The target is a UPF0033 domain-containing protein from Synechococcales.

Target sequence: MAVDKGVDEKVDGPESQRQVDPEASVDLRGTPCPVNFIRSRLKLETIAPGAWLQVDLDGGEPERMVSEGLRSEGHWVESSPLQNPISAAEAPAAVRLLIRRDGA

Starting minibinder sequence: GEFFFADPEGVTVDLRRRTAVYVDDDGNRVFMTLKRQKRAETSTVYVAEGFYENSTEPLWYVLTVNRRDRVTLFFGFKREADAYEVFRQL

Predicted starting complex, target first:
């Protein structure tokens, strides 16, 4: 009887769907513009160039302002829905930004 | 409240005199007085009152200065209350 060796498979789970391990994290849901952008930018200054910052934000204008503002400064920004989309056909109520600090 | 931001490269500070000068893209100058401050993790946050050279109407600013005395963020406001509210939340 041939028994397959127990393969310790590193299965990608929900946490491993993140592409990066952020060096810092801040929750700015409920925080108005431009405070959300200023706080994101200040936190980004605390991490090394090439490192990642995680920011949680309200969807809509907060997401647009912070993403567009940081991209315009040369940072890389990825946005994804934060909560499970159960029934909303529109933009998510909250998002998670993963921001890679530009080297400059 | 209504705000705008500008390139902090155009802002220089004199922390001893508690002043700053902003030069916009057209070469116009804003002369600022630093009013309030608080410490953030890597920088100091200031509220400033400023006037364009040709104006008697104040504008209000929130700016951050790193430990090398360089301005790293610069936001302007028409209303004093809006600048202080942003400052309070930082």
């Amino acid at each position: 009887m041939a028994v397959d060796k127990g393969v310790d498979e590193k299965v990608d789970g929900p946490e491993s769907q993140r592409q990066v391990d952020p060096e810092a994290s801040v929750d700015l849901r409920g925080t108005p513009c431009p405070v959300n952008f200023i706080r994101s930018r200040l936190k980004l200054e605390t991490i090394a160039p090439g490192a990642w910052l995680q920011v949680d934000l309200d969807g809509g204008e907060p997401e647009r302002m912070v993403s567009e503002g940081l991209r315009s400064e040369g940072h890389w920004v990825e946005s994804s829905p934060l909560q499970n989309p159960i029934s909303a056909a529109e933009a998510p109520a909250a998002v998670r930004l993963l921001i890679r600090r530009d080297g400059a | 409240g209504e705000f705008f931001f500008a390139d902090p490269e155009g802002v220089t500070v004199d922390l001893r005199r508690r002043t700053a000068v902003y030069v916009d893209d057209d070469g116009n100058r804003v002369f600022m007085t630093l009013k309030r401050q608080k410490r953030a993790e890597t920088s100091t946050v200031y509220v400033a009152e400023g006037f364009y050279e040709n104006s008697t109407e104040p504008l209000w600013y929130v700016l951050t200065v790193n430990r090398r005395d360089r301005v790293t963020l610069f936001f302007g406001f028409k209303r004093e209350a809006d600048a202080y509210e942003v400052f309070r939340q930082l």

All structures and outcomes here are computed, with each effect based on a predicted interface score and none confirmed by experiment.

## Variant 1: Q89E

Q89E, in the binder's helix, leaves predicted binding about the same. Gln89 rests against the target's Pro32 and Val35, while the similarly sized glutamate keeps only Val35. New contacts elsewhere, from binder Ala40 to target Leu42 and binder Leu73 to target Phe37, may offset the loss. The starting design remains the parent sequence, which changes only when a variant outranks it.

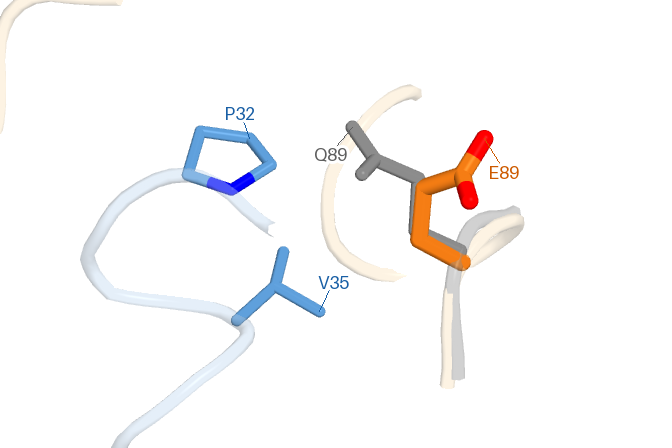
Q89E, with the old side chain in gray, the new one in orange, and target residues Pro32 and Val35 in blue. In every panel, a dashed line is a polar contact in that particular model; the text goes by what most predictions agree on, which may be fewer bonds.

## Variant 2: V86K

In the same helix, V86K is predicted to diminish binding sharply. Val86 sits against the target's Pro34 and Val35. Lysine finds no stable partner, and the binder adopts a different pose. A long, charged side chain is probably a poor match for this nonpolar patch.

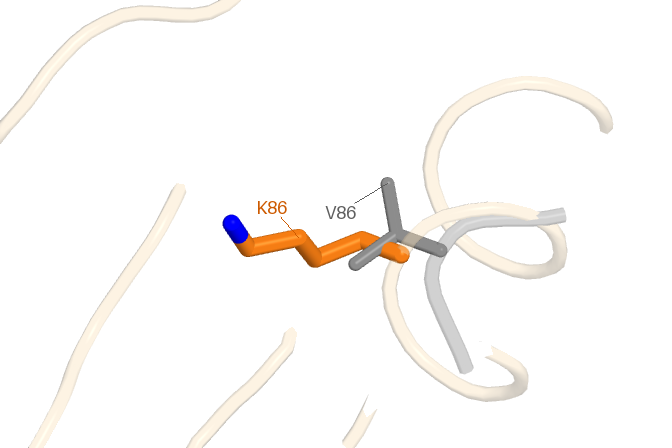
V86K, with the old binder laid onto the new pose and no target residue close enough to draw.

## Variant 3: L90Y

L90Y, at the binder's C-terminus, brings a large predicted loss. Leu90 lies against Ile38 and Arg39 on a target helix. With tyrosine, the binder cannot be placed reliably, so there are no new contacts to interpret. The site may depend on leucine's particular shape.

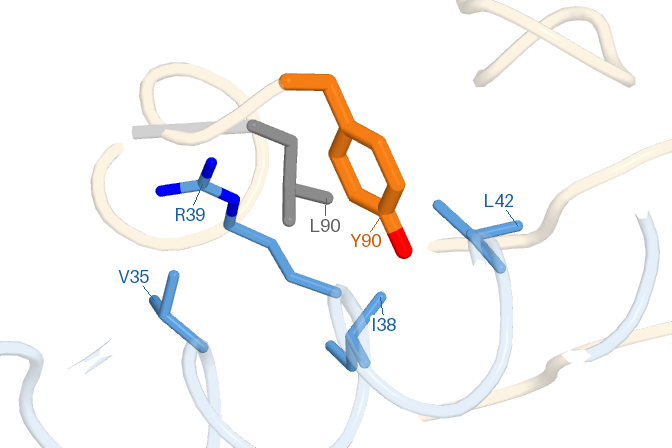
L90Y laid onto the parent's pose, beside target Val35, Ile38, Arg39 and Leu42.

## Variant 4: L90F

The L90F variant is far inferior by the score. Leucine's fit against target Ile38 and Arg39 again gives way to an uncertain pose. Phenylalanine lacks tyrosine's hydroxyl, so that group cannot explain both results, and hydrophobicity alone seems insufficient here.

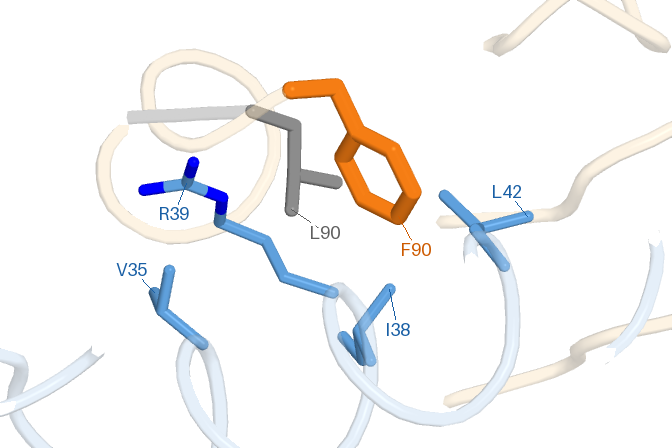
L90F laid onto the parent's pose, near target Val35, Ile38, Arg39 and Leu42.

## Variant 5: T64A

T64A, in the binder's fifth strand, is predicted to boost binding. Thr64 presses against target Leu42, which alanine only grazes, and binder Phe77 gains a contact with target Pro34. Removing a branched, polar group beside a leucine may let the surfaces settle together more comfortably. Ala64 joins the parent sequence.

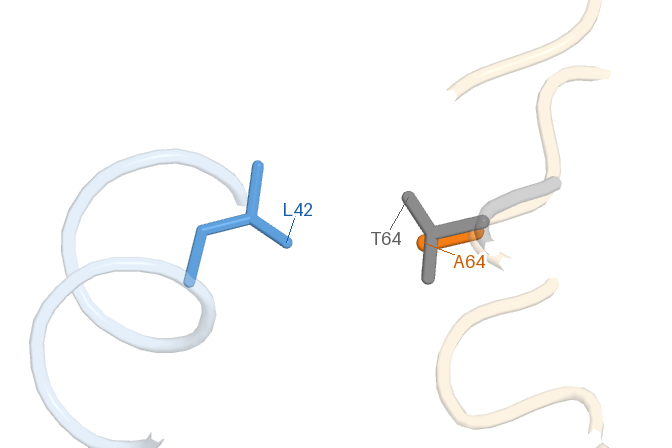
T64A next to the target's Leu42.

## Variant 6: F5P

Predicted binding holds steady with F5P, in the binder's N-terminal loop. In the current parent, Phe5 touches target Phe37 and Met65, whereas proline makes no lasting contact. The ring's hydrophobic packing apparently contributes little overall. The parent keeps Phe5.

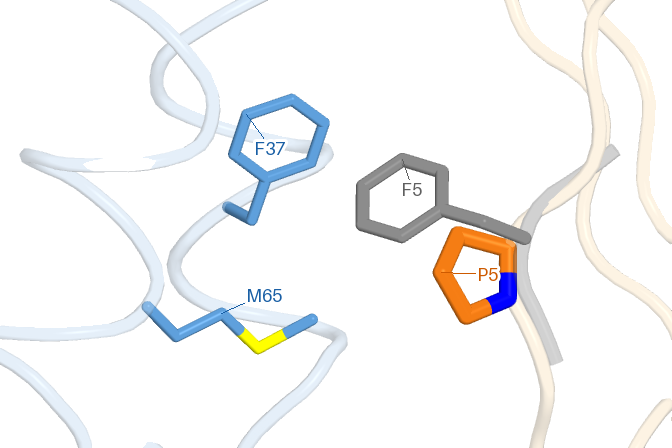
F5P with target Phe37 and Met65.

## Variant 7: E41T

The loop substitution E41T produces a predicted loss. Binder Glu41 forms a salt bridge with target Lys43 and leans on target Thr46. Threonine keeps only the Thr46 contact, and a new hydrogen bond from binder Thr42 to target Glu45 does not make up the difference. The shorter side chain may simply lack the reach to engage Lys43.

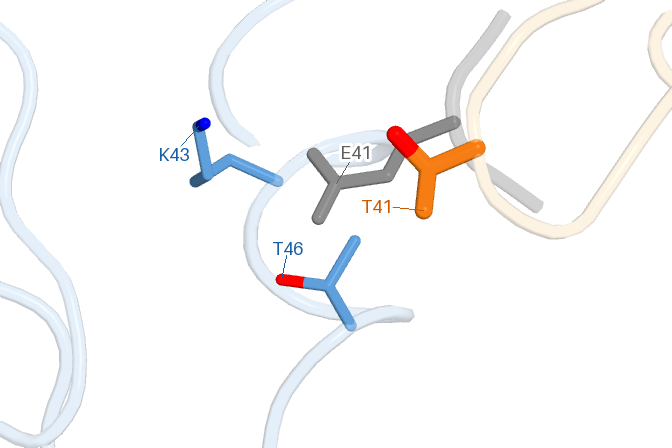
E41T alongside target Lys43 and Thr46.

## Variant 8: L90M

L90M is predicted to diminish binding greatly. The terminal methionine still meets target Ile38 but gives up Arg39, and binder Phe75 loses its contact with target Met65. Methionine is nonpolar and close to leucine in size, which suggests that leucine's branched shape is what matters.

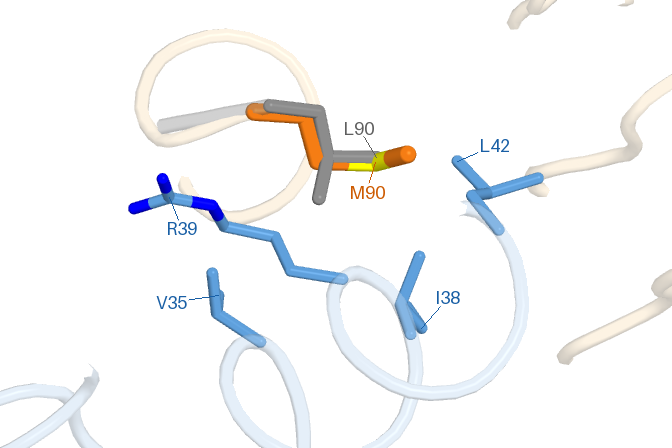
L90M among target Val35, Ile38, Arg39 and Leu42.

## Variant 9: F3W

By the score, F3W in the N-terminal loop is level with the parent sequence. Phe3 contacts the target's Cys33, Pro34 and Met65, and tryptophan retains the latter two. There seems to be room for a larger ring but no reward for it, so Phe3 stays.

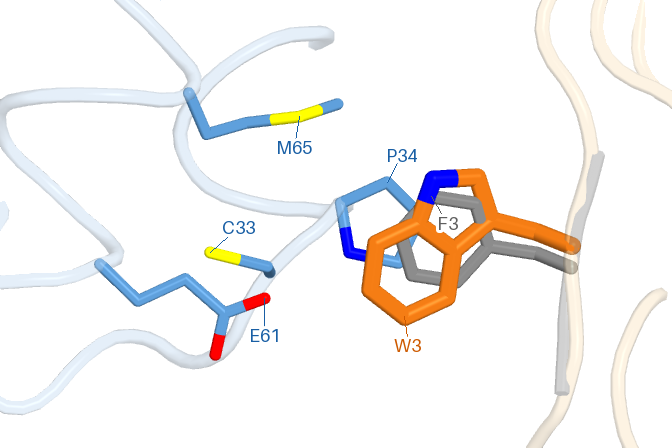
F3W with target Cys33, Pro34, Glu61 and Met65.

## Variant 10: L90H

A large predicted loss follows L90H. Where the terminal leucine nestles against target Ile38 and Arg39, histidine leaves the complex without a dependable arrangement. Its flat, polar ring is presumably another poor substitute for a branched aliphatic side chain.

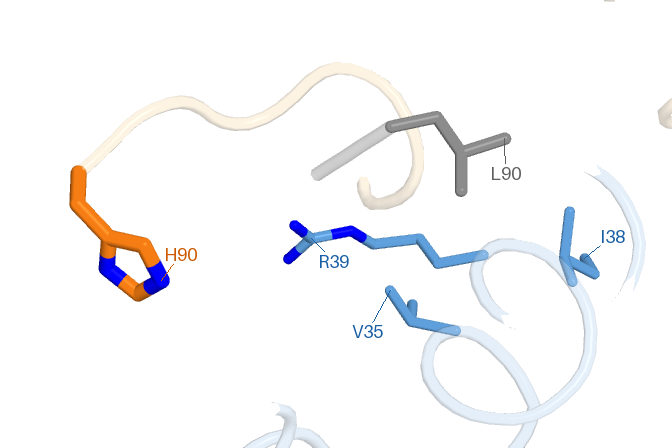
L90H laid onto the parent's pose, beside target Val35, Ile38 and Arg39.

## Variant 11: F5L

F5L makes little difference to predicted binding and is not kept. Like proline, leucine fails to maintain this loop position's contacts with target Phe37 and Met65. Two quite different replacements now suggest that those contacts are dispensable.

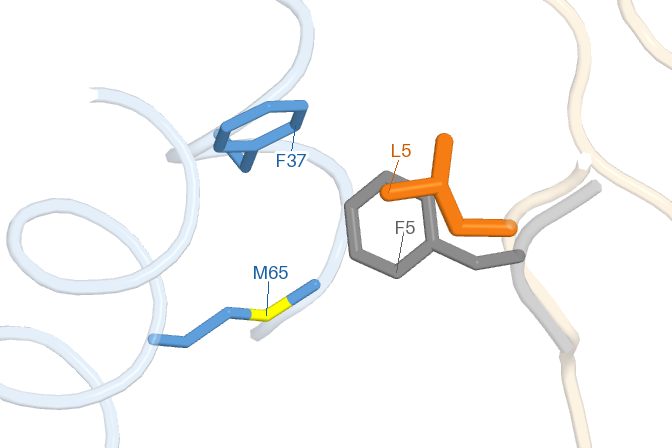
F5L near target Phe37 and Met65.

## Variant 12: F77R

With F77R in its sixth strand, the binder is far inferior by the score. Phe77 lies against target Pro34, which arginine only brushes. Binder Phe3 also loses target Cys33, and binder Phe75 loses target Pro34 and Phe37. Replacing the ring with a charged group appears to unsettle the surrounding hydrophobic cluster.

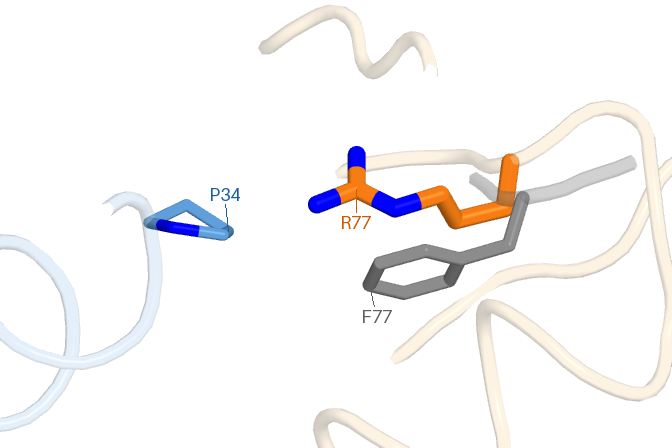
F77R beside the target's Pro34.

## Variant 13: F74I

F74I, also in the sixth strand, yields a predicted gain. Neither phenylalanine nor isoleucine touches the target consistently, so contacts do not explain the result. Isoleucine favors β-strands and might help position the binder's neighboring Leu73 and Phe75, but that is conjecture. The parent sequence now carries T64A and F74I.

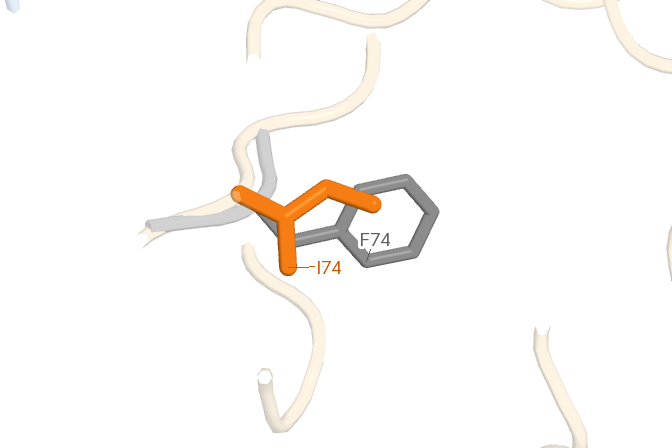
F74I, with no target residue near enough to be shown.

## Variant 14: T42R

The loop substitution T42R is neutral by the score. Binder Thr42 touches target Thr46, and arginine extends that contact to target Glu45. Although the charges are complementary, no salt bridge appears in the model. The parent retains threonine.

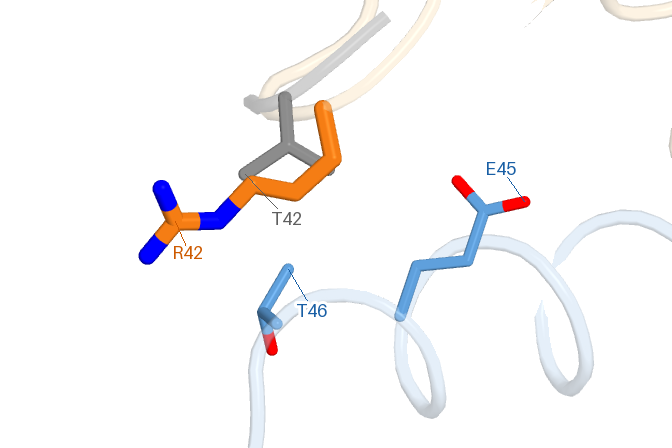
T42R with target Glu45 and Thr46.

## Variant 15: F77D

F77D is predicted to diminish binding. Aspartate loses this strand position's contact with target Pro34, and binder Phe75 lets go of target Phe37 and Met65. Binder Phe5 picks up target Pro34 and Phe37 without rescuing the variant. Charges of both signs have now fared poorly at position 77, pointing to a preference for a nonpolar side chain.

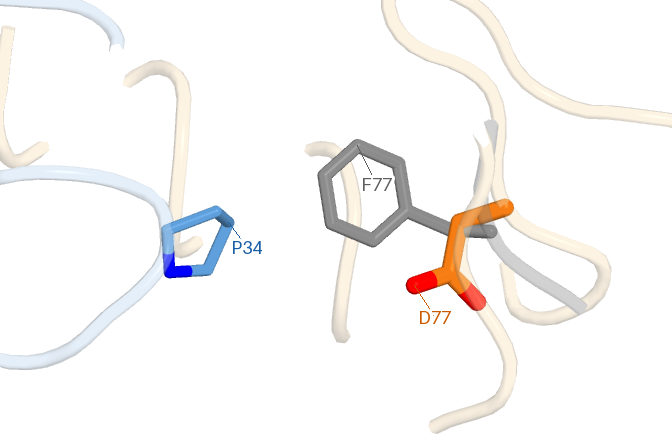
F77D near the target's Pro34.

## Variant 16: E41Q

E41Q brings neither a predicted gain nor a loss. Glutamine gives up the salt bridge but lies along target Leu42, Lys43 and Thr46. Nearby, binder Ser43 gains a hydrogen bond to target Glu45, while binder Thr42 loses target Thr46. Set beside E41T, this suggests that reach matters more than charge at this loop position. Glu41 stays.

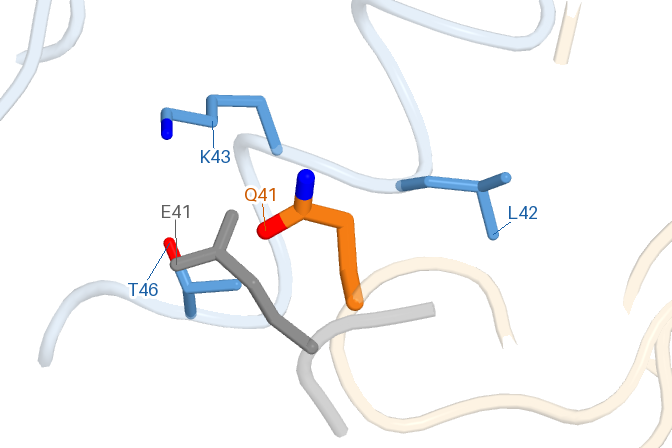
E41Q alongside target Leu42, Lys43 and Thr46.

## Variant 17: T72I

T72I, in the sixth strand, is superior by the score. Thr72 makes a backbone hydrogen bond with target Arg41 and another hydrogen bond with target Glu45. Isoleucine instead packs against both, plausibly using the nonpolar stems of their charged side chains. Binder Glu41 also gains packing with target Leu42 and Lys43, and binder Val45 with Leu42. The broader fit may outweigh the lost hydrogen bonds, and Ile72 enters the parent sequence.

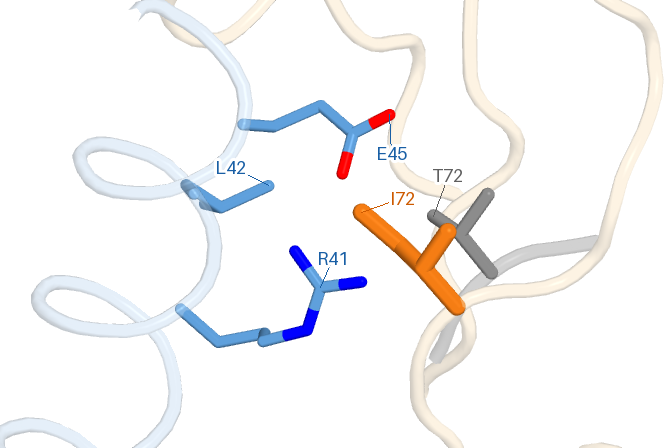
T72I with target Arg41, Leu42 and Glu45.

## Variant 18: V86T

Predicted binding is essentially unchanged by the helix substitution V86T, which is not carried forward. Valine contacts target Pro34 and Val35. Threonine keeps Val35, while binder Phe77 regains a Pro34 contact absent from the current parent. Unlike lysine, threonine preserves valine's small, branched shape, which probably explains why it is tolerated.

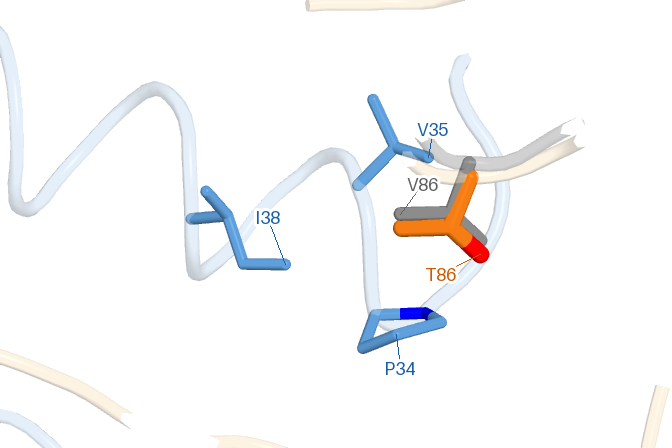
V86T beside target Pro34, Val35 and Ile38.

## The resulting design

The best design combines T64A, F74I and T72I. It is far superior to the start by the score, and its interface is predicted with confidence.

Final sequence: GEFFFADPEGVTVDLRRRTAVYVDDDGNRVFMTLKRQKRAETSTVYVAEGFYENSTEPLWYVLAVNRRDRVILIFGFKREADAYEVFRQL

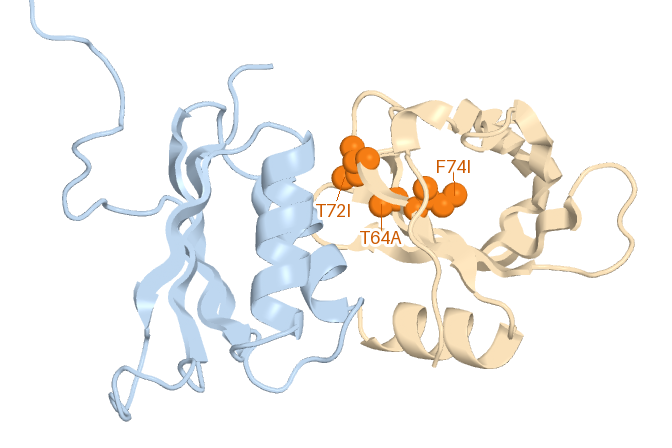
The final complex, with the target in pale blue, the binder in pale orange, and the side chains changed by T64A, F74I and T72I as orange spheres.

## What this target wants

The predictions favor well-fitted nonpolar side chains along the target's stretch from Pro34 to Leu42, together with its Met65. The binder's Phe3 and Phe75 cover target Pro34 and Met65, with Phe75 also reaching Phe37 and Ile38. Binder Leu73 meets target Ile38, Arg41 and Leu42. Binder position 86 suits a small, branched residue beside target Val35, and position 90 strongly favors leucine against target Ile38 and Arg39.

Toward the far end of that target helix, the predictions prefer a small alanine at binder position 64, a nonpolar isoleucine at 72, and a glutamate or glutamine at 41 long enough to reach target Lys43. Binder Asn66 supplies a hydrogen bond to target Glu45. Isoleucine is favored at binder position 74, apparently indirectly, while positions 3, 5 and 42 tolerate the replacements tried.

On the binder, the predictions argue against rings or methionine at position 90, lysine at 86, threonine at 41, and either charge at 77, even though Phe77 has no steady target contact in the final model.